# Shaping a nanobody interface with a PCP reductase family protein

The target was a PCP reductase family protein from an Omnitrophica bacterium.

Target sequence: MTDSPKVNADFPWDSDAAAKFQEMLRRMPVFARPMAERPVARKAEQLAVAGGQSAVSVRYLIDAFFEVTPFGFHGPMMTDMEAVGLDYRSFGHPRDYTRG

Starting nanobody, numbered sequentially along the chain: DVQLVESGGGLVQPGGSLRLSCAYSGSISSYTVMDWYRQAPGKERELVAGIWRYEDEYADSTNYADSVKGRFTISRDSAKNTVYLQMNSLKPEDTAVYYCNAAAWAADGFYRYWGQGTQVTVSS

In silico complex, binder last:
Amino acid sequence: MTDSPKVNADFPWDSDAAAKFQEMLRRMPVFARPMAERPVARKAEQLAVAGGQSAVSVRYLIDAFFEVTPFGFHGPMMTDMEAVGLDYRSFGHPRDYTRG
Amino acid sequence: DVQLVESGGGLVQPGGSLRLSCAYSGSISSYTVMDWYRQAPGKERELVAGIWRYEDEYADSTNYADSVKGRFTISRDSAKNTVYLQMNSLKPEDTAVYYCNAAAWAADGFYRYWGQGTQVTVSS
Repeated sequence: MTDSPKVNADFPWDSDAAAKFQEMLRRMPVFARPMAERPVARKAEQLAVAGGQSAVSVRYLIDAFFEVTPFGFHGPMMTDMEAVGLDYRSFGHPRDYTRG
Repeated sequence: DVQLVESGGGLVQPGGSLRLSCAYSGSISSYTVMDWYRQAPGKERELVAGIWRYEDEYADSTNYADSVKGRFTISRDSAKNTVYLQMNSLKPEDTAVYYCNAAAWAADGFYRYWGQGTQVTVSS
């Protein structure tokens, strides 16, 4: 299925992953959006390809956000994920984070 | 430049309570996340609680580590430039040095500031 909304014109996204990505960006301050949009999208596509996938699913979007987001903003990121329905815990990201 | 000073740590019995304070000074942007972290001996520093305010909201948003949810409450008094961590139902595993942290996202970059820490010991 290649009809997902595109963050990158060359690689497809599942429609729900693309929609939730846009919801996440909308919750960010306007000045911060350019610093997140392309790096998160690029990382999500890289992770999907490495996983042998033909499209970005919500799993890879979530993993990309955790990898790219500056550590001090993981709190708001996780709160925003909960608000938009990205169930990061189901993909191995516990709230009891100890990485410092 | 932001400077952070924690206070309120101490020795407490299991089941007891403490209130930590983090006084901050200097320029803090309206989009700044204030966090409490803790580090127990031999362990990595871990996030405990955070507080921030979205651009279009009047109320603060908060989050908590699962291990402290329901027992700890983070709050802020902007008139006093102070963030608090109310710690109730304390357990021996809460023993750690507690650090205040400010993370600021500005147009010219991302900045983090740390306090010196305050010791909390829950003895049983």

All structures and effects on binding here were a prediction model's estimates, and none was measured.

## The CDR1 and CDR3 loops

In step 1, Y31K was expected to weaken the complex with the target. The binder's Tyr31, in CDR1, had rested against the target's Pro29 and Phe73, nonpolar rings that suit an aromatic neighbour. With lysine, the nanobody could not be placed reliably. A flexible, charged chain was probably a poor substitute for the ring, and Tyr31 stayed.

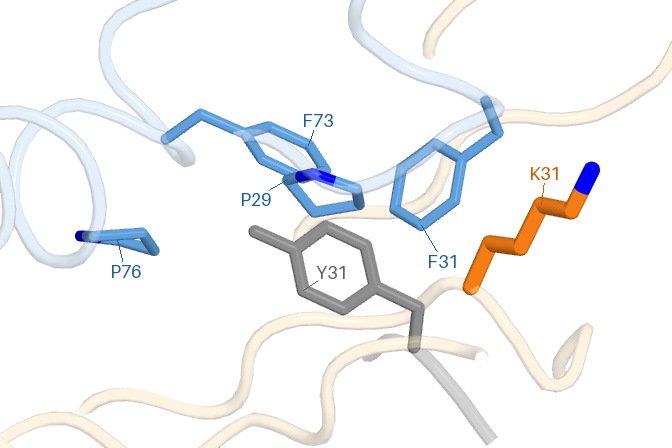
Y31K beside target Pro29, Phe31, Phe73 and Pro76, with the old side chain in gray, the new one in orange and target residues in blue. Only one of the repeated predictions is pictured each time, with dashes for its possible hydrogen bonds; the description keeps to bonds found in a majority of the models.

In step 2, F110W made predicted binding about the same as before. The binder's Phe110, in CDR3, lay against the target's Pro70 and Phe73, and tryptophan met the same partners. The larger ring apparently found nothing more to hold, and the parent sequence, the best design so far, kept phenylalanine.

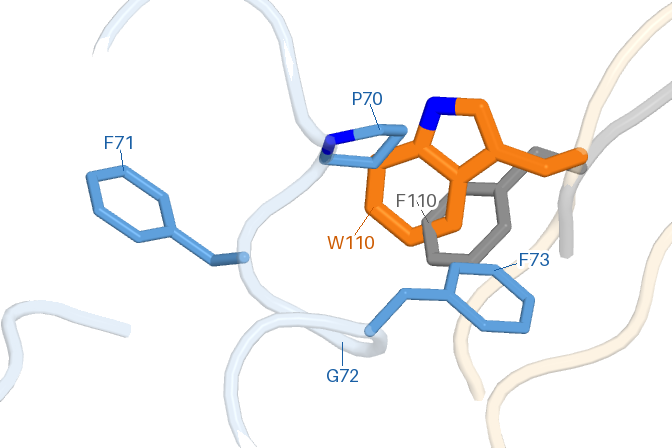
F110W beside target Pro70, Phe71, Gly72 and Phe73.

## Around CDR2

Introducing W52Q into the parent sequence in step 3 greatly loosened its modelled grip. The binder's Trp52 had covered Gly75, Pro76 and Thr79 on a target helix. Glycine leaves the helix backbone exposed, and a broad ring can lie across it and the neighbouring proline. Glutamine offers no such face, which may explain why no dependable complex emerged. The change was dropped.

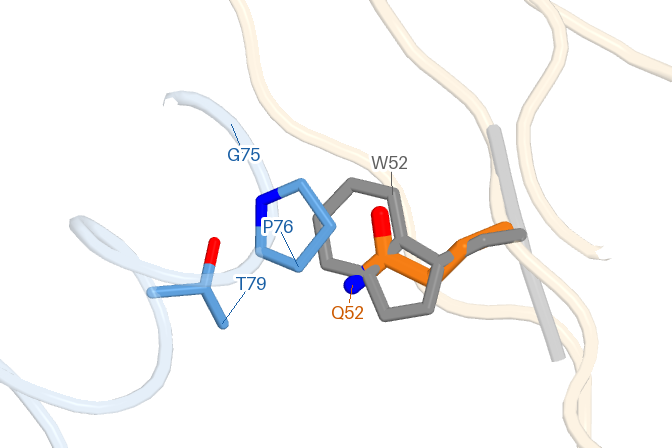
W52Q laid onto the earlier design's pose, with target Gly75, Pro76 and Thr79.

Step 4 compared W52S with the parent sequence, and the computed outcome was strongly negative for binding. Again the binder's placement was uncertain. Serine is smaller still than glutamine and presumably could not span the target helix from Gly75 to Thr79, so Trp52 remained.

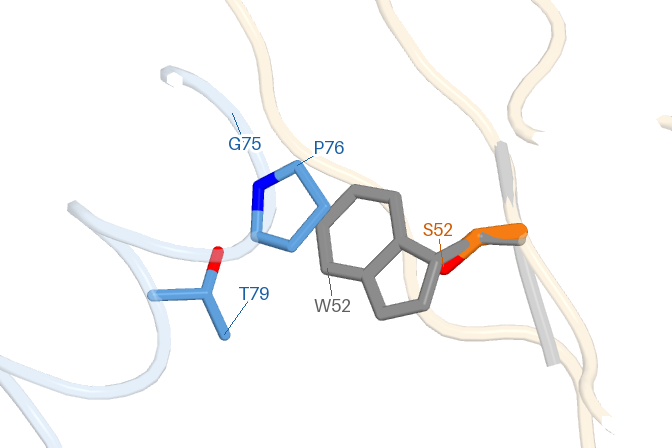
W52S laid onto the earlier design's pose, with target Gly75, Pro76 and Thr79.

In step 5, Y31W, W52Y and Y54W together were expected to weaken the complex greatly. Besides altering the binder rings at 31 and 52, they removed Tyr54, which had leaned on the target's Asp80 and hydrogen-bonded to it. No trustworthy binding arrangement resulted, and the set was discarded. The loss could not be assigned to one change, but keeping these positions aromatic was evidently not enough.

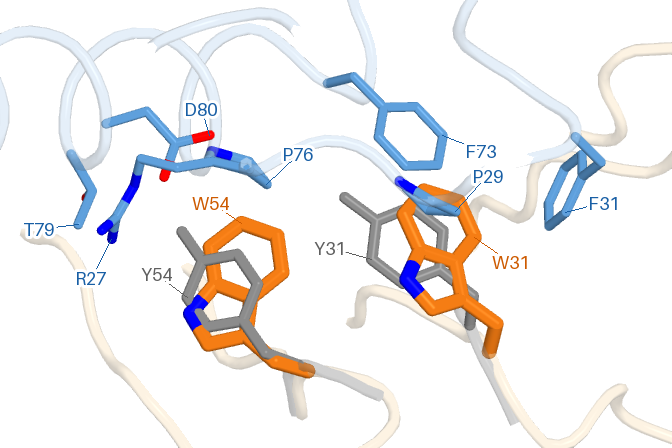
Y31W and Y54W laid onto the earlier design's pose, with target residues including Pro29, Phe73 and Asp80.

In step 6, Y58S made predicted binding stronger. Neither tyrosine nor serine at this CDR2 position stayed in touch with the target, so the contacts did not explain the gain, although an indirect effect on loop shape was possible. Ser58 entered the parent sequence.

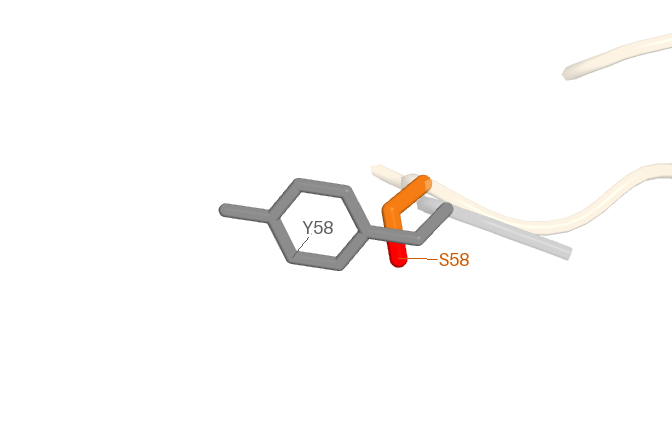
Y58S, with no target residue near enough to be drawn.

## CDR3 and its neighbours

Introducing F110W into the updated parent sequence in step 7 loosened its modelled grip. Here the binder's Phe110 touched only the target's Pro70, whereas tryptophan also reached Phe73. A close approach of like charges, between binder Asp66 and target Asp96, disappeared too. Both differences looked helpful, so the contacts did not account for the result. Phe110 was retained.

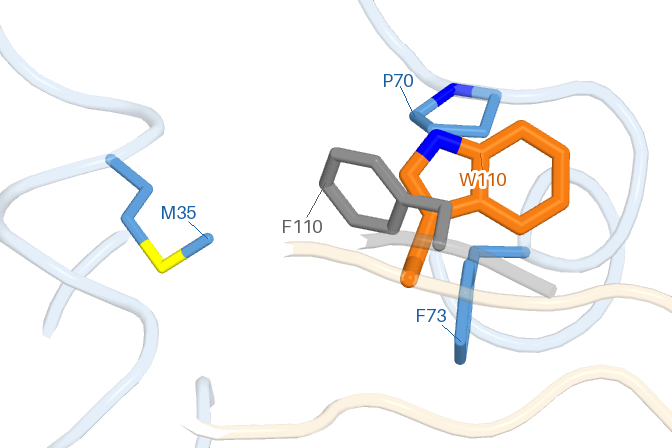
F110W beside target Met35, Pro70 and Phe73.

Step 8 compared R112D with the parent sequence, and the computed outcome was positive for binding. The binder's Arg112, in CDR3, had only grazed the target's Phe71, Gly72 and Gly100. Aspartate formed a salt bridge with Arg99 in a target loop, so reversing the charge plausibly suited this positive neighbour. The binder's Tyr37 and Trp114 also settled against that arginine, and its Glu55 gained a hydrogen bond to the backbone of target Val30. Asp112 was carried forward.

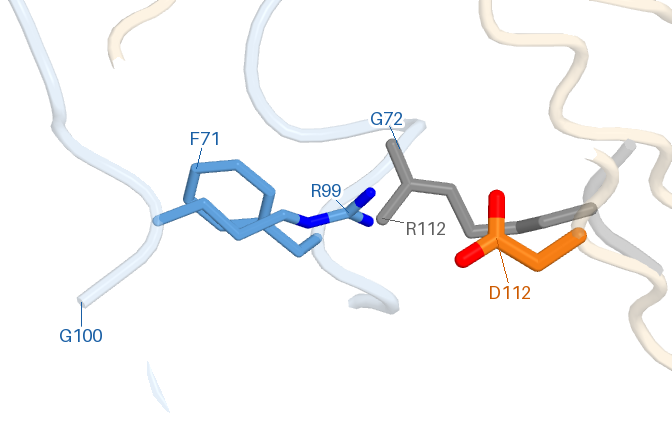
R112D beside target Phe71, Gly72, Arg99 and Gly100.

In step 9, Y54G, A103L and D112N were expected to weaken the complex severely. The binder's Gly54 had no side chain to bond with target Asp80, and its neutral Asn112 lost the salt bridge to target Arg99. In CDR3, Leu103 met the target's Gly72 and Phe73 just as alanine had. The lost polar contacts were a likely cause, though crowding by leucine could not be excluded. None of the changes was kept.

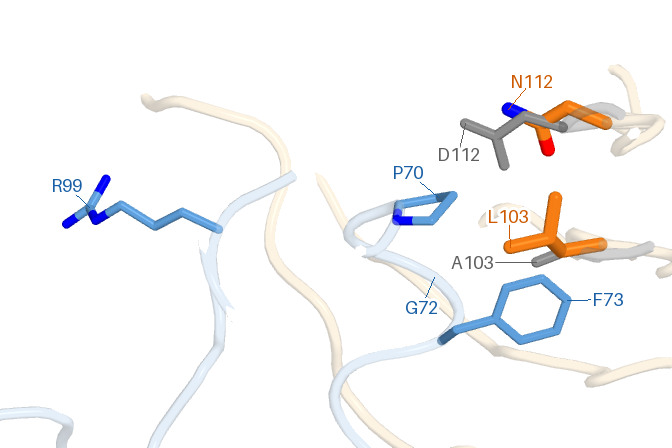
A103L and D112N beside target Pro70, Gly72, Phe73 and Arg99.

In step 10, A104V, W105Y and F110W, all in CDR3, made predicted binding much stronger. The binder's Val104, like alanine before it, only brushed target Phe73. Tyr105 kept the old tryptophan's contacts with the target's Ala32, Met35 and Phe73, but exchanged Met28 for Pro29 and Phe31. The binder's Trp110 now reached beyond target Pro70 and Phe73 to Met28, Met35, Ala36 and Thr69, a largely nonpolar surface.

F110W alone had not helped, so one reading was that a smaller ring at 105 made room for a larger one at 110, although no change could be credited separately. The framework adjusted as well, with binder Tyr37 and Arg45 leaving target Arg99 to hydrogen-bond with the backbone of Phe71 and Thr98, respectively. All three changes joined the parent sequence.

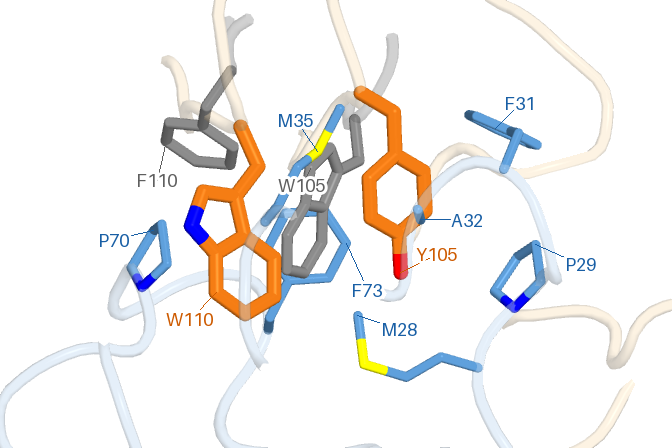
W105Y and F110W among target Met28, Pro29, Phe31, Ala32, Met35, Pro70 and Phe73.

## The aromatic faces of CDR2 and CDR3

Introducing W52S into this parent sequence in step 11 sharply loosened its modelled grip. The binder's Trp52 had still covered the target's Gly75, Pro76 and Thr79, and without it no reliable placement was found. The remodelled CDR3 apparently could not make up for the missing ring, and the change was rejected.

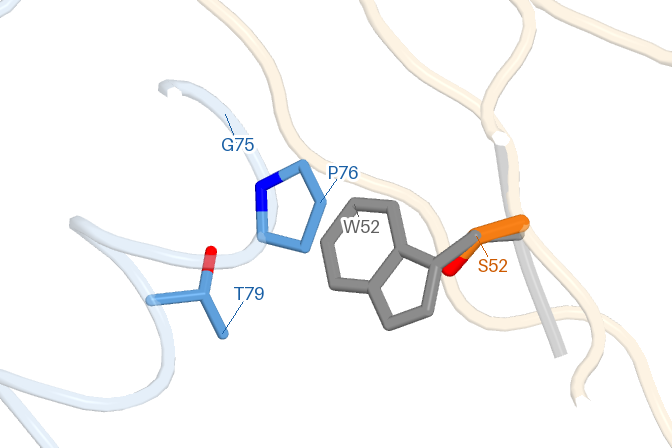
W52S superimposed on the earlier design's pose, beside target Gly75, Pro76 and Thr79.

Step 12 compared the combination of E55D, E57D and W110L with the parent sequence, and the computed outcome was strongly negative. In CDR2, the shorter Asp55 still touched target Pro29 but lost the hydrogen bond to the Val30 backbone, while position 57 had no lasting contact either way. The binder's Leu110 held the target's Met35, Pro70 and Phe73 but gave up Met28, Ala36 and Thr69. Shorter reach at 55, 110 or both probably mattered, and the parent sequence stood.

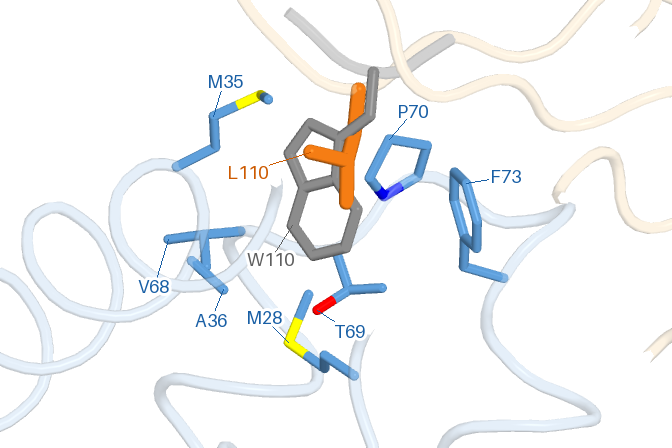
W110L among target residues including Met28, Met35, Ala36, Thr69, Pro70 and Phe73.

In step 13, Y105L was expected to weaken the complex greatly. Leucine preserved contact with the target's Phe31, Met35 and Phe73 but lost Pro29 and Ala32, and the binder's Tyr37 and Arg45 shifted back to target Arg99. This single change suggested that nonpolar character alone was insufficient and that the site favored tyrosine's longer, flatter shape. Tyr105 stayed.

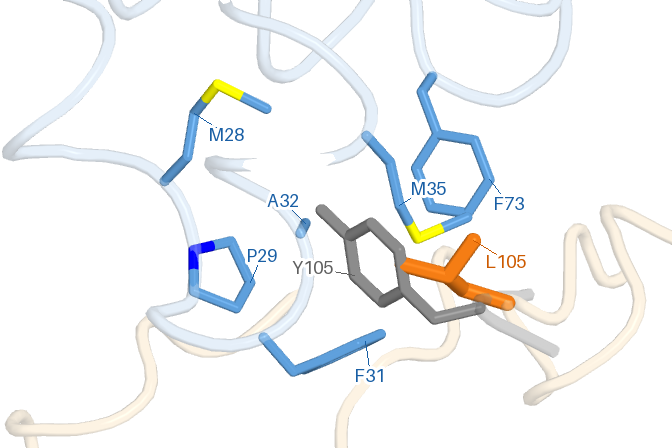
Y105L among target Met28, Pro29, Phe31, Ala32, Met35 and Phe73.

In step 14, Y105W, W110F and D112R made predicted binding much weaker. These restored the starting residues while leaving Ser58 and Val104 in the binder. Trp105 reclaimed target Met28, and Phe110 was left with only target Pro70. The binder's Asp112, which by now hydrogen-bonded to the backbone of target Gly72 instead of pairing with Arg99, gave way to an arginine that made only glancing contact. Val104 evidently could not sustain the earlier gains by itself, and the reversions were dropped.

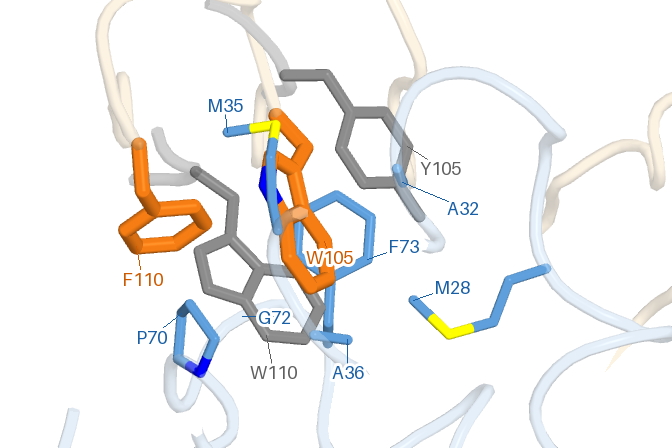
Y105W and W110F among target residues including Met28, Ala32, Met35, Pro70 and Phe73.

## Around the tyrosines of the three loops

Introducing Y54L into the parent sequence in step 15 greatly loosened its modelled grip. The binder's Tyr54 had both rested on target Asp80 and hydrogen-bonded to it, and the leucine variant had no dependable bound position. Leucine cannot donate a hydrogen bond to a carboxylate, a plausible reason for the loss, although the ring's shape may have counted too. Tyr54 was kept.

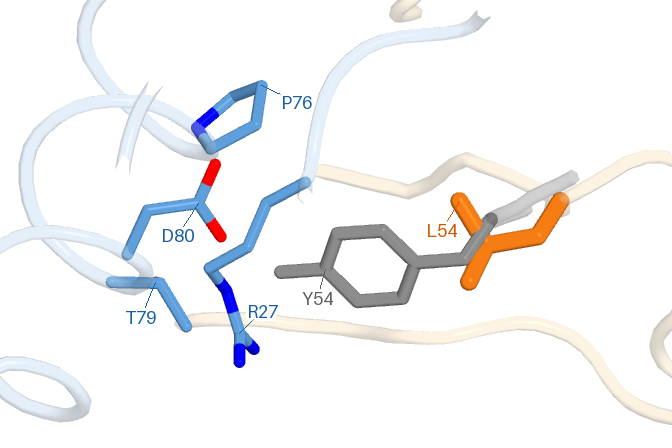
Y54L laid onto the earlier design's pose, with target Arg27, Pro76, Thr79 and Asp80.

Step 16 compared the combination of Y31L, G109Y and D112N with the parent sequence, and the computed outcome was strongly negative. Beforehand, the binder's Tyr31 lay against target Pro29 and Phe31, its Gly109 skimmed target Met35, and its Asp112 bonded to target Gly72. The variant's placement was too uncertain to reveal new contacts. Losing a ring, adding bulk to CDR3 or removing a charge could each have contributed, and none was adopted.

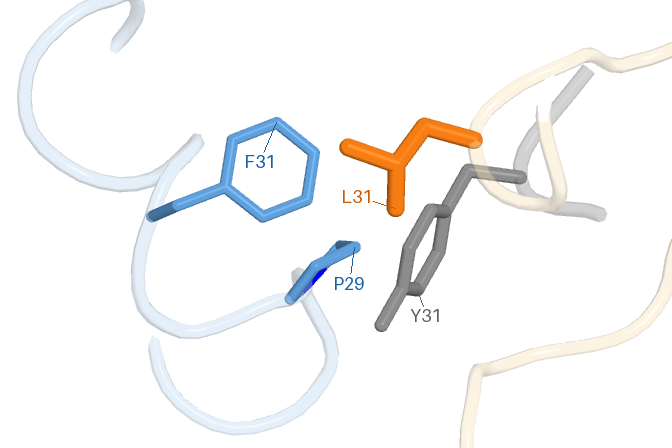
Y31L laid onto the earlier design's pose, with target Pro29 and Phe31.

In step 17, Y105E was expected to weaken the complex severely. Where tyrosine had nestled among the target's Pro29, Phe31, Ala32, Met35 and Phe73, glutamate merely grazed Phe73. The binder's Trp110 also lost target Met28 and Ala36. A charge was probably costly to bury in this nonpolar patch, and the two binder rings may have supported each other. The change was discarded.

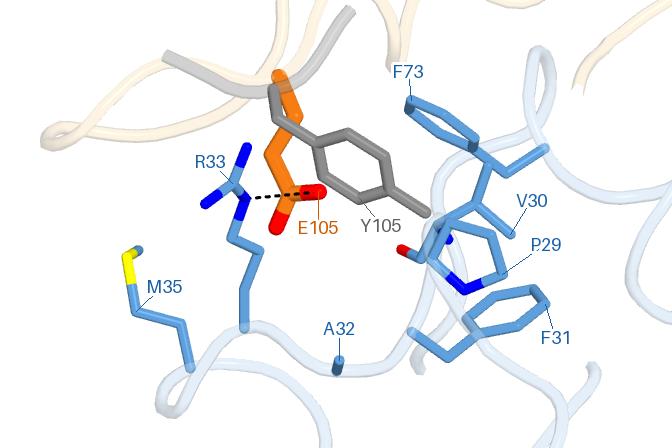
Y105E among target residues including Pro29, Phe31, Ala32, Met35 and Phe73.

## The whole interface

The best design was the parent sequence established in step 10, carrying Y58S, A104V, W105Y, F110W and R112D. It was predicted to bind far better than the starting nanobody, and its interface was modelled with confidence.

Final sequence: DVQLVESGGGLVQPGGSLRLSCAYSGSISSYTVMDWYRQAPGKERELVAGIWRYEDESADSTNYADSVKGRFTISRDSAKNTVYLQMNSLKPEDTAVYYCNAAVYAADGWYDYWGQGTQVTVSS

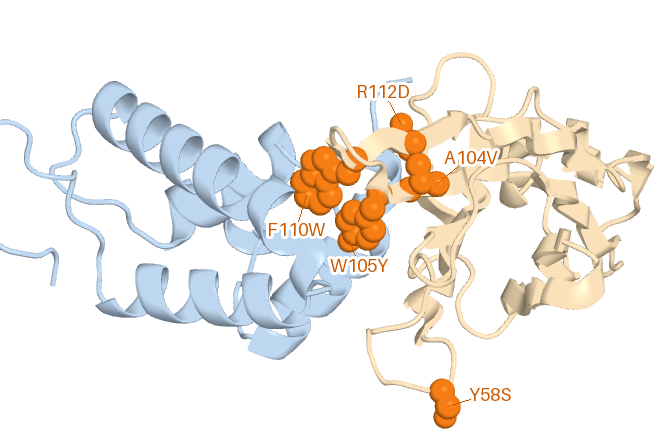
The final complex, with the target in pale blue, the binder in pale orange and side chains that differ from the start as orange spheres.

The predictions favored a binder that covered the target's nonpolar surface around Met28, Met35, Pro70 and Phe73 with a matched pair of CDR3 rings, Tyr105 and Trp110, accompanied here by Val104. In CDR2 they favored the broad Trp52 over target Gly75, Pro76 and Thr79, and the hydrogen-bonding Tyr54 beside target Asp80. They also preferred binder Tyr31 against target Pro29, a short acidic side chain at 112 near target Gly72 and Arg99, and, for reasons the contacts left open, serine at 58. Framework residues completed the modelled interface, including Tyr37 and Arg45 on the target backbone and Asp66 in a salt bridge with target Arg89.

The choices to avoid in the binder, by these predictions, were smaller polar residues at 52, lysine at 31, glutamate at 105, arginine at 112, and leucine in place of tyrosine at 54 or 105. Extra bulk was no guarantee of improvement, since tryptophan at 110 was favored only once its CDR3 neighbours changed with it.